Shaping a helical minibinder against a Rhodococcus STAS domain

The site on this target, a STAS domain-containing protein from Rhodococcus, poses a problem of mixed chemistry. Prolines, methionines and aliphatic side chains are spread over several helices and loops, with glutamates, serines and exposed backbone among them. A binder has to cover the nonpolar surface while leaving the polar groups either a partner or access to water.

Target sequence, possibly one domain of the protein: MKTVLGARPTRRAPAEKPALFSWAVEPEHGRLSVDSAPAADGILVVRISGDIDVTTLPSFGSHLEEAIDERLPFVLDLTDVQFFCASALPVLEIMSARAHRLAVPWAVTGNNALRRPLTAMNMAAAIPFCTDLEDAFRLVAGGMRQGGRSA

Starting minibinder, 90 residues: SFSMEELLLAILVTLLKRVRKYVDEEDMKELEKAIEEGDIKKAAVIALNALQKASKKLYEDSDVPDDTKRLMNEVVDELKRAVEKIVKSQ

Co-folded model of the target and the binder:
């Protein structure tokens, strides 16, 4: 897994096909937009937009892995994602296990497109889901104290 | 970054653990052997097969909520198409 040197979402720049092959245009992989910005108390907000479907799952997983491997506390903000394929749920679970192993405090916030499937698959305990950003920050901040020097 | 094959296998294994109650133990033994051999594509095919069988039993279980059954069928259909693509890729 490539984890160093933040590759931009466009590092797999599309090869534009000649117009005479317009029927053969292949979609690009990794059509997710990812924006990372610092917020209060050293917590990052990693915001993803676009559709999370089977073709973007590797990009989704890679961006999550990169965020976790930075070892900084973060909130994954998925509120602008309108479509989650069902297979995105186990990806979140896999990454939650990684964050746990690396002691990285994190939380995910999103909308009903994510909340309802999480409940239906009984994954709510495994994935730190919050209904709004404020609660996500509180959860992450609490994890920083538990993982550090507070008891 | 993940290769598609490695990600699909990880997804399949995670789901098999969640529905372990319905999983054929012989399928798990075959899967473990393929993983030990390092044959990721073969392991993904074995895991998909095991998950499809487990999903059918889950669907027939009257104690499982309808939402769970529908979502599991969606996941299995998505993964079937994805595994088929990696088997056909060069």

Every verdict on binding here is a prediction drawn from a modelled interface, so neither structures nor outcomes were measured.

The starting binder used its N-terminal loop and helices 1 and 4. The loop and helix 1 ran from the target's Pro58 region across Pro90 to Glu93, while helix 4 stretched from the target's Ala120 and Met121 to Ala86 and Ser87. All mutations were in the binder, and each trial was made from and compared with the best design so far.

Trial 1 made M72R in helix 4, where the methionine rested against the target's Met121. The mutation was predicted to destabilize the complex severely. Arginine still reached Met121, so the contacts alone do not explain the loss, although a charge beside that nonpolar side chain may have been costly.

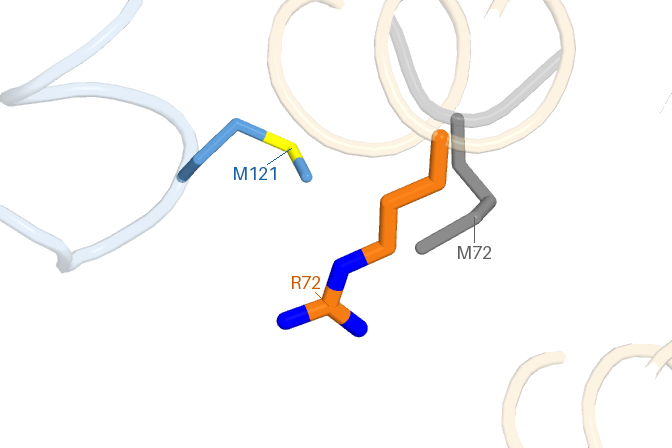
M72R beside the target's Met121, with the old side chain gray, the new one orange and target residues blue. The close-ups each come from a single predicted structure, whose polar contacts are dashed; a bond that most other predictions lack is treated as absent in the text.

Trial 2 combined L15F/L71I/V75H. Leu15 had touched the target's Pro90, Leu71 its Pro117 and Met121, and Val75 its Ala86. The variant came out far behind in the prediction and could not be placed reliably on the target. New rings in the middle of the interface may have crowded it, but no single mutation can be blamed.

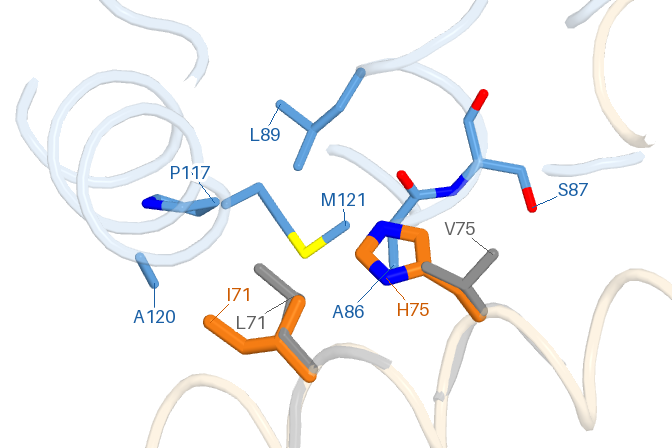
L71I/V75H laid onto the earlier design's pose, near target residues including Ala86, Pro117 and Met121.

In trial 3, S1M/A10R/V75R changed the valine on the target's Ala86, along with Ser1, which grazed its Ser62 and Glu65, and Ala10, which grazed its Ile94. This was a much poorer predicted binder, with no dependable binding geometry. Both arginines would have faced largely nonpolar surface, probably with little compensation for shedding water.

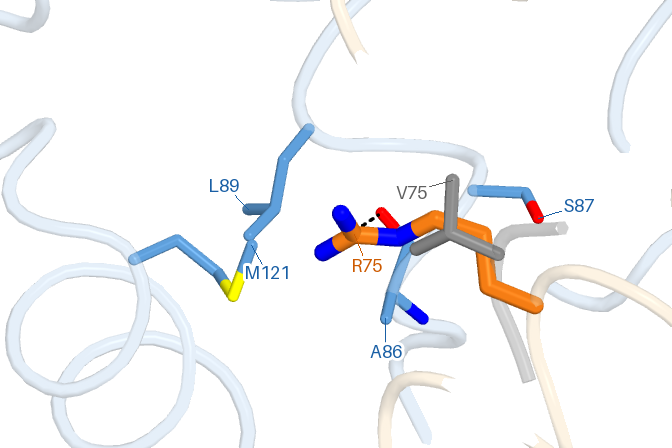
V75R with the target's Ala86, Ser87, Leu89 and Met121.

Trial 4 was S1A/R18F/V75I. Besides the same serine and valine, it replaced Arg18, which formed a salt bridge with the target's Glu93, hydrogen bonded to the backbone of Met121 and Asn122, and lay against Met123. The prediction put it far behind. Phe18 only brushed the target, and although Ile75 reached both Ala86 and Met121, the binder's Phe2 and Glu78 lost some packing. Removal of the arginine's polar network was a plausible cause, though not isolated here.

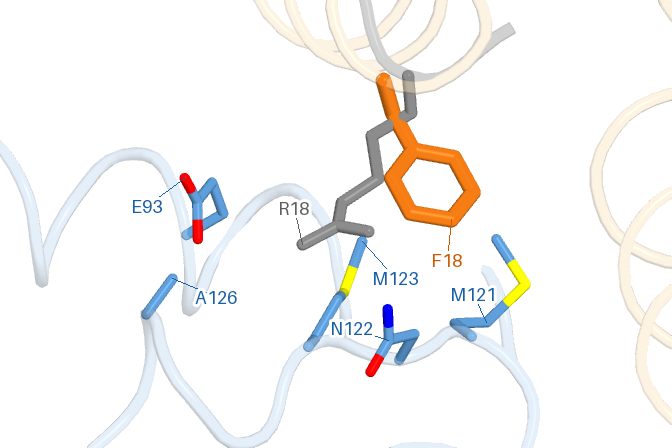
R18F among target residues including Glu93, Met121, Asn122 and Met123.

Trial 5 introduced F2L/I11A/L79V. Phe2 had lain against the target's Gly61, Glu65 and Met95, with a backbone hydrogen bond to Ser62. Ile11 had covered the target's Pro90 and Val91, and Leu79 had just reached its Ser87. Together the mutations were predicted to destabilize the complex greatly. The binder shifted, all three new residues made only glancing contact, and its Ile11 neighbour Leu7 came off the target's Pro58. Shrinking several side chains at once probably left too little nonpolar surface to hold the pose.

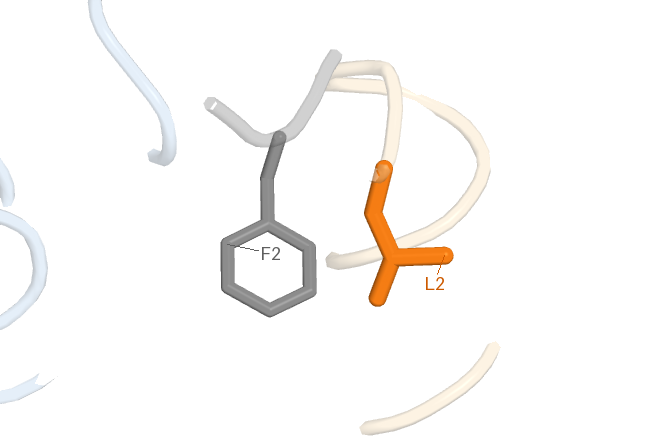
F2L, with the old binder laid onto the new pose.

Trial 6 made L7A alone, trimming the leucine that sat on the target's Leu57 and Pro58. Predicted binding fell sharply. Ala7 had no persistent contact, and the binder's Phe2 and distant Glu78 lost interactions too. This suggests that position 7 needs enough length to reach the target and help seat the bundle.

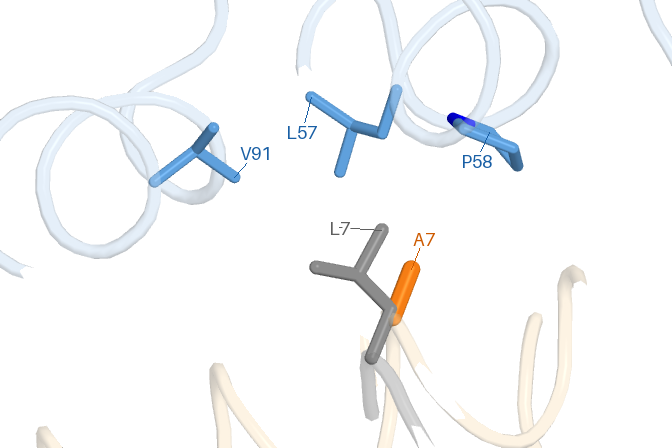
L7A opposite the target's Leu57, Pro58 and Val91.

Trial 7, R18L, changed only the arginine paired with the target's Glu93 and nearby backbone. It gave a far poorer predicted binder. Leucine kept the contact with the target's Met123 but could form none of the polar bonds, and the binder's Glu78 lost its hydrogen bonds to the target backbone. Nonpolar contact was apparently no substitute for the guanidinium group.

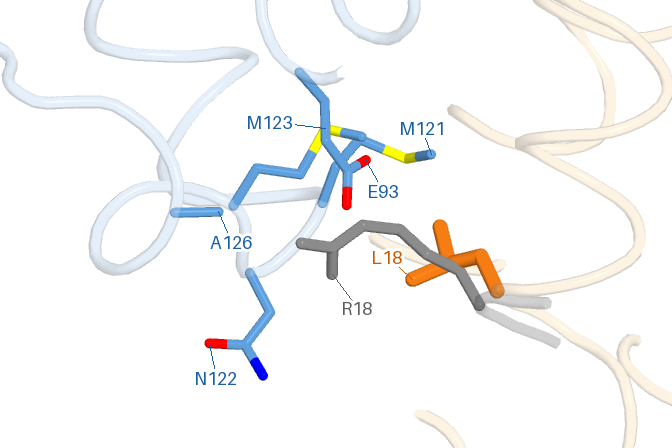
R18L with target residues Glu93, Met121, Asn122, Met123 and Ala126.

Trial 8 placed A34V in helix 2, where the alanine had no lasting contact with the target. The prediction was essentially unchanged, and the mutation was not kept. Valine also stayed clear of the target, which probably explains the indifference.

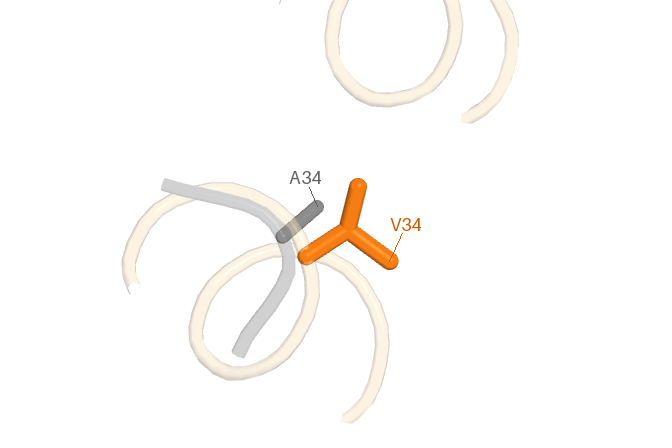
A34V, with no target residue close enough to be drawn.

Trial 9 brought together F2Y/D67E/T68I. Phe2 had occupied the patch around the target's Gly61 and Met95, Asp67 had skimmed its Ala120, and Thr68 had hydrogen bonded to that alanine's backbone. The variant trailed by a wide margin in the prediction. Tyr2 retained only Met95, and while Glu67 now leaned on Ala120, Ile68 lost the hydrogen bond. Either the hydroxyl added at position 2 or the one removed at 68 could have contributed.

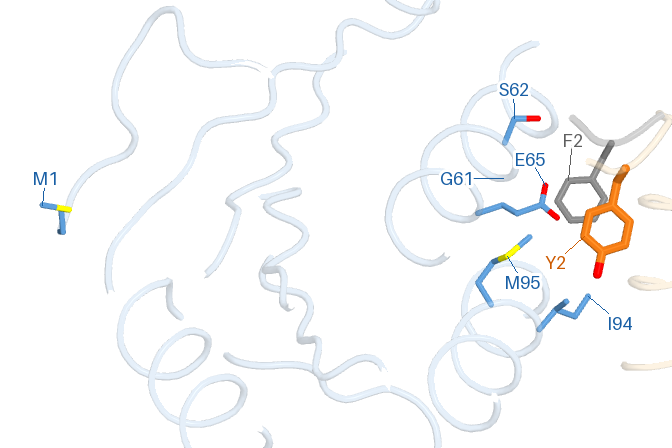
F2Y near target residues including Gly61, Ser62, Glu65 and Met95.

Trial 10 altered one face of helix 1 with L7I/A10D/I11M. Leu7 had met the target's Leu57 and Pro58, Ala10 the edge of its Ile94, and Ile11 its Pro90 and Val91. The set was predicted to be strongly destabilizing, and no convincing pose emerged. A carboxylate beside Ile94 or a more flexible side chain at position 11 might have been responsible, but the effects cannot be separated.

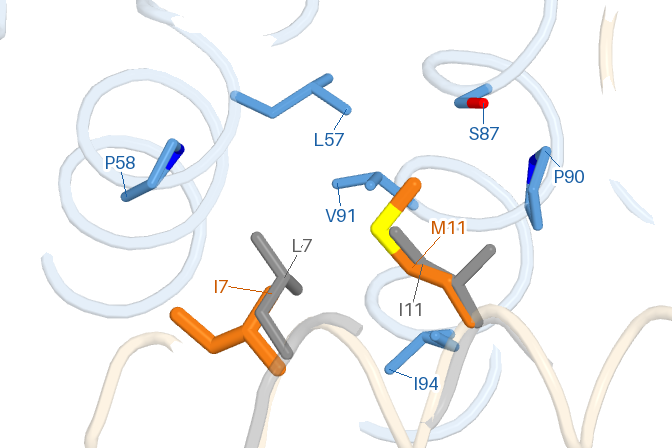
L7I/I11M laid onto the earlier design's pose, with target residues including Leu57, Pro58, Pro90 and Val91.

Trial 11 made E78Y. This helix 4 glutamate lay against the target's Val54, Cys85 and Ala86, and hydrogen bonded to the backbone of Ala86 and Ser87 and to the Ser87 side chain. Tyrosine came out far behind in the prediction, leaving the binder's placement uncertain. The ring may have been too bulky for this spot, though the trial could not distinguish that from loss of the hydrogen bonds.

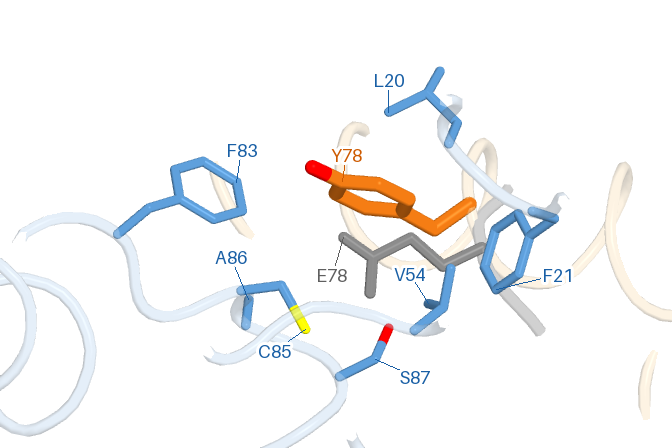
E78Y among target residues including Val54, Cys85, Ala86 and Ser87.

In trial 12, V75Y replaced the valine that touched the target's Ala86. The result was a much poorer predicted binder without a well-defined pose. A large, rigid ring probably could not fit between helix 4 and the target.

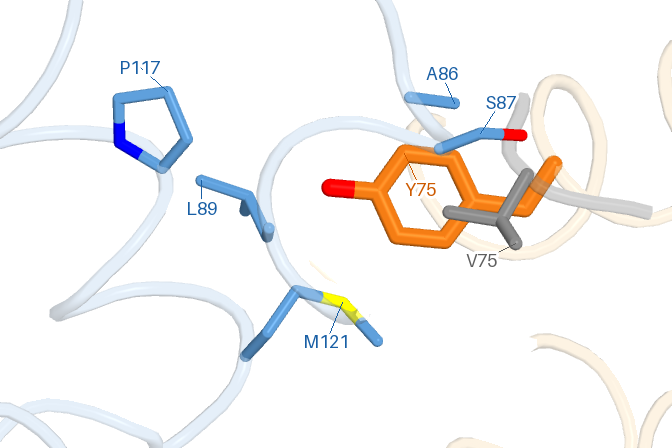
V75Y with the target's Ala86, Ser87, Leu89, Pro117 and Met121.

Trial 13 made V75M, again replacing the valine on the target's Ala86. It was predicted to stabilize the complex and became the best design so far. Met75 kept Ala86 and extended to the target's Pro90 and Met121. Elsewhere, the binder's Ser1 gained a backbone hydrogen bond to Glu65 and its Asp67 a salt bridge with Arg116, while its Thr14 slipped off Glu93. Being long, unbranched and nonpolar, methionine could probably bend into space that valine left empty and that a ring or a charge did not suit.

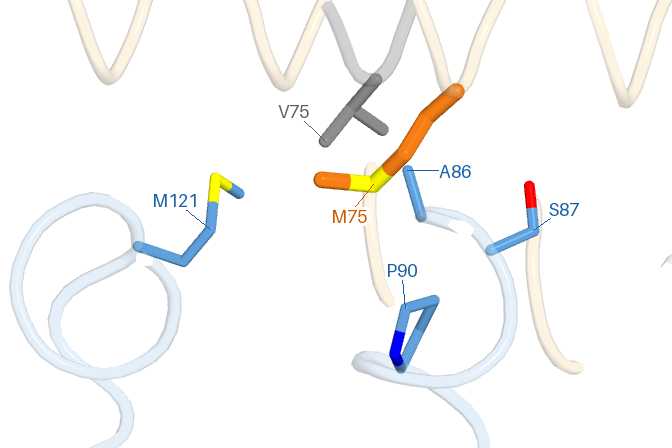
V75M with the target's Ala86, Ser87, Pro90 and Met121.

With Met75 carried forward, trial 14 added F2H/L7V/A10I. Phe2 had been touching the target's Gly61, Ser62 and Met95, Leu7 its Leu57 and Pro58, and Ala10, faintly, its Ile94. The variant came out about level in the prediction and was not adopted. In a shifted pose, His2 made only marginal contact and Val7 kept just Pro58, but Ile10 settled on Ile94 and Met75 reached the target's Ser87. Gains and losses may have cancelled.

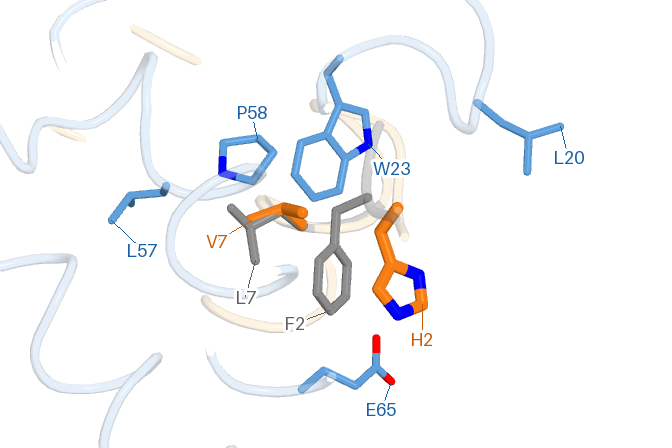
F2H/L7V with the old binder laid onto the new pose, near target residues including Trp23, Leu57, Pro58 and Glu65.

Trial 15 was F2W/L7I/L71V, changing the phenylalanine by the target's Gly61 and Met95, the leucine on its Leu57 and Pro58, and the leucine on its Pro117 and Met121. It came out ahead in the prediction, and all three mutations joined V75M in the best design so far. Trp2 kept the phenylalanine's contacts and added the target's Pro58, Ile7 added Val91, and Val71 held the same partners as before. The binder's Thr14 gained packing on Pro90 and Glu93, and its Met75 on Ser87. The polar links from Ser1 and Asp67 disappeared, as did Arg18's bond to the target's Asn122. Broader nonpolar coverage probably outweighed those losses, but the credit belongs to the set.

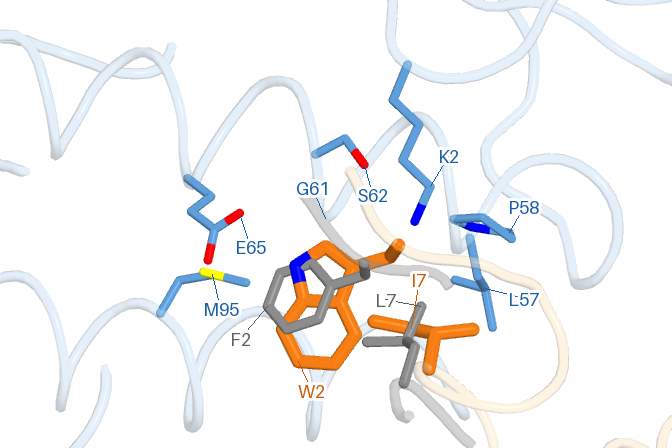
F2W/L7I against target residues including Leu57, Pro58, Gly61, Ser62 and Met95.

Trial 16 made E78L, removing the glutamate that hydrogen bonded to the target's Ala86 and Ser87 and lay on Val54 and Cys85. Predicted binding stayed about the same, and glutamate was retained. Leu78 kept Val54 and Cys85, while the binder's Ile11 reached Leu57, its Val71 reached Ala120, and its Met75 gained a backbone hydrogen bond to Ser87. The carboxylate's bonds were thus replaceable in this background, which makes bulk or shape the likelier trouble with tyrosine earlier.

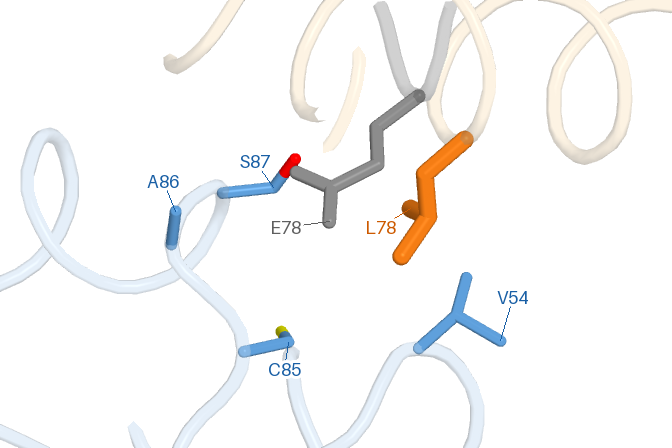
E78L beside the target's Val54, Cys85, Ala86 and Ser87.

Trial 17 combined T14N/V71W/E78F. Thr14 had contacted the target's Pro90, Glu93 and Ile94, Val71 its Pro117 and Met121, and Glu78 the corner around its Ala86. The mutations were predicted to destabilize the complex heavily, and the modelled placement was unreliable. Two new aromatic rings on helix 4 may have held it off the target, although the more polar Asn14 could also have mattered.

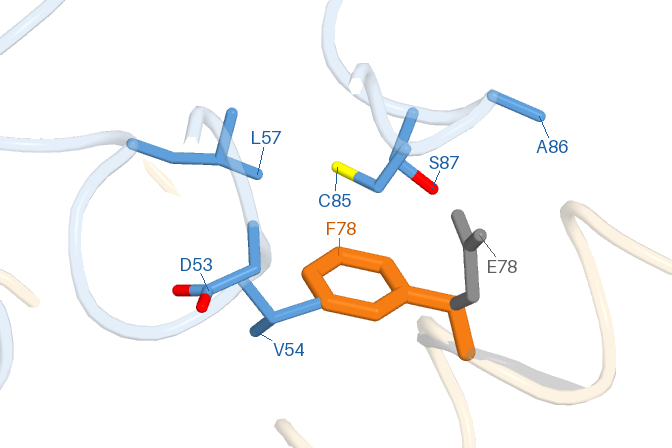
E78F laid onto the earlier design's pose, with target residues including Val54, Cys85, Ala86 and Ser87.

Trial 18 introduced M4F/A10Y/T14L. Met4 had rested on the target's Thr55 and Pro58, Ala10 had grazed its Ile94, and Thr14 had spanned its Pro90, Glu93 and Ile94. This was a far poorer predicted binder. The pose moved, with Phe4 on the target's His29 and Pro58, Tyr10 on Leu20 and Ile94, and Leu14 on Ile94 alone. Trp2 lost the target's Pro58 and Gly61 and its bond to Ser62. The larger side chains seem to have found new contacts at the price of unseating established ones.

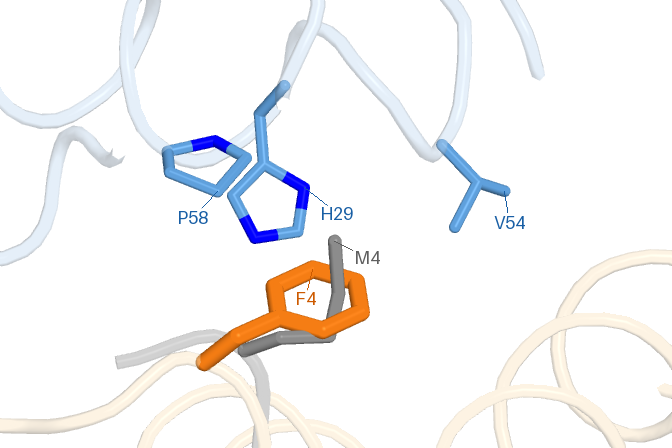
M4F with the old binder laid onto the new pose, near the target's His29, Val54 and Pro58.

The best design overall came from trial 15. It carried F2W/L7I/L71V/V75M, had a confidently modelled interface, and was a far better predicted binder than the start.

Final sequence: SWSMEEILLAILVTLLKRVRKYVDEEDMKELEKAIEEGDIKKAAVIALNALQKASKKLYEDSDVPDDTKRVMNEMVDELKRAVEKIVKSQ

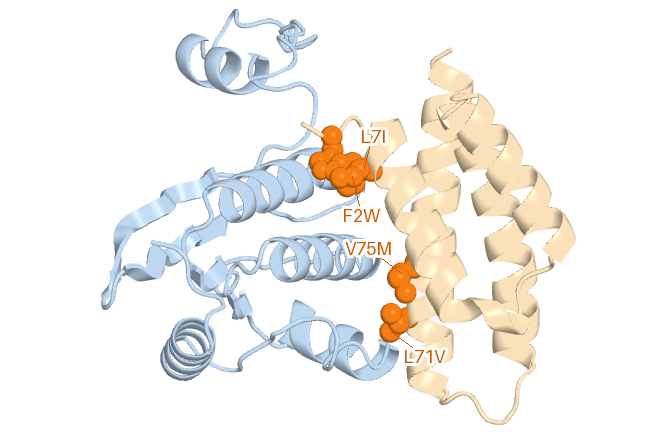
The whole final complex, with the target pale blue, the binder pale orange and the side chains that differ from the start as orange spheres.

The predictions favor a closely fitted nonpolar face with a polar anchor at its edge. On the binder's loop and helix 1, that means tryptophan or phenylalanine at position 2 by the target's Gly61 and Met95, isoleucine or leucine at 7 over Leu57 and Pro58, and arginine at 18 to engage Glu93 and the Met121 backbone. The binder's Ile11, Thr14 and Leu15 surround the target's Pro90 and are reasonable to keep, though none was varied alone.

On helix 4, the predictions favor methionine at 75, bridging the target's Ala86, Pro90 and Met121, with a modest aliphatic residue at 71 and either glutamate or leucine at 78. They argue against alanine at 7, a hydrophobic replacement at 18, arginine at 72, and tyrosine at 75 or 78. Less directly, the combined mutations warn against other rings at those last two positions, charges facing the nonpolar patches, and enlarging several helix 1 side chains at once.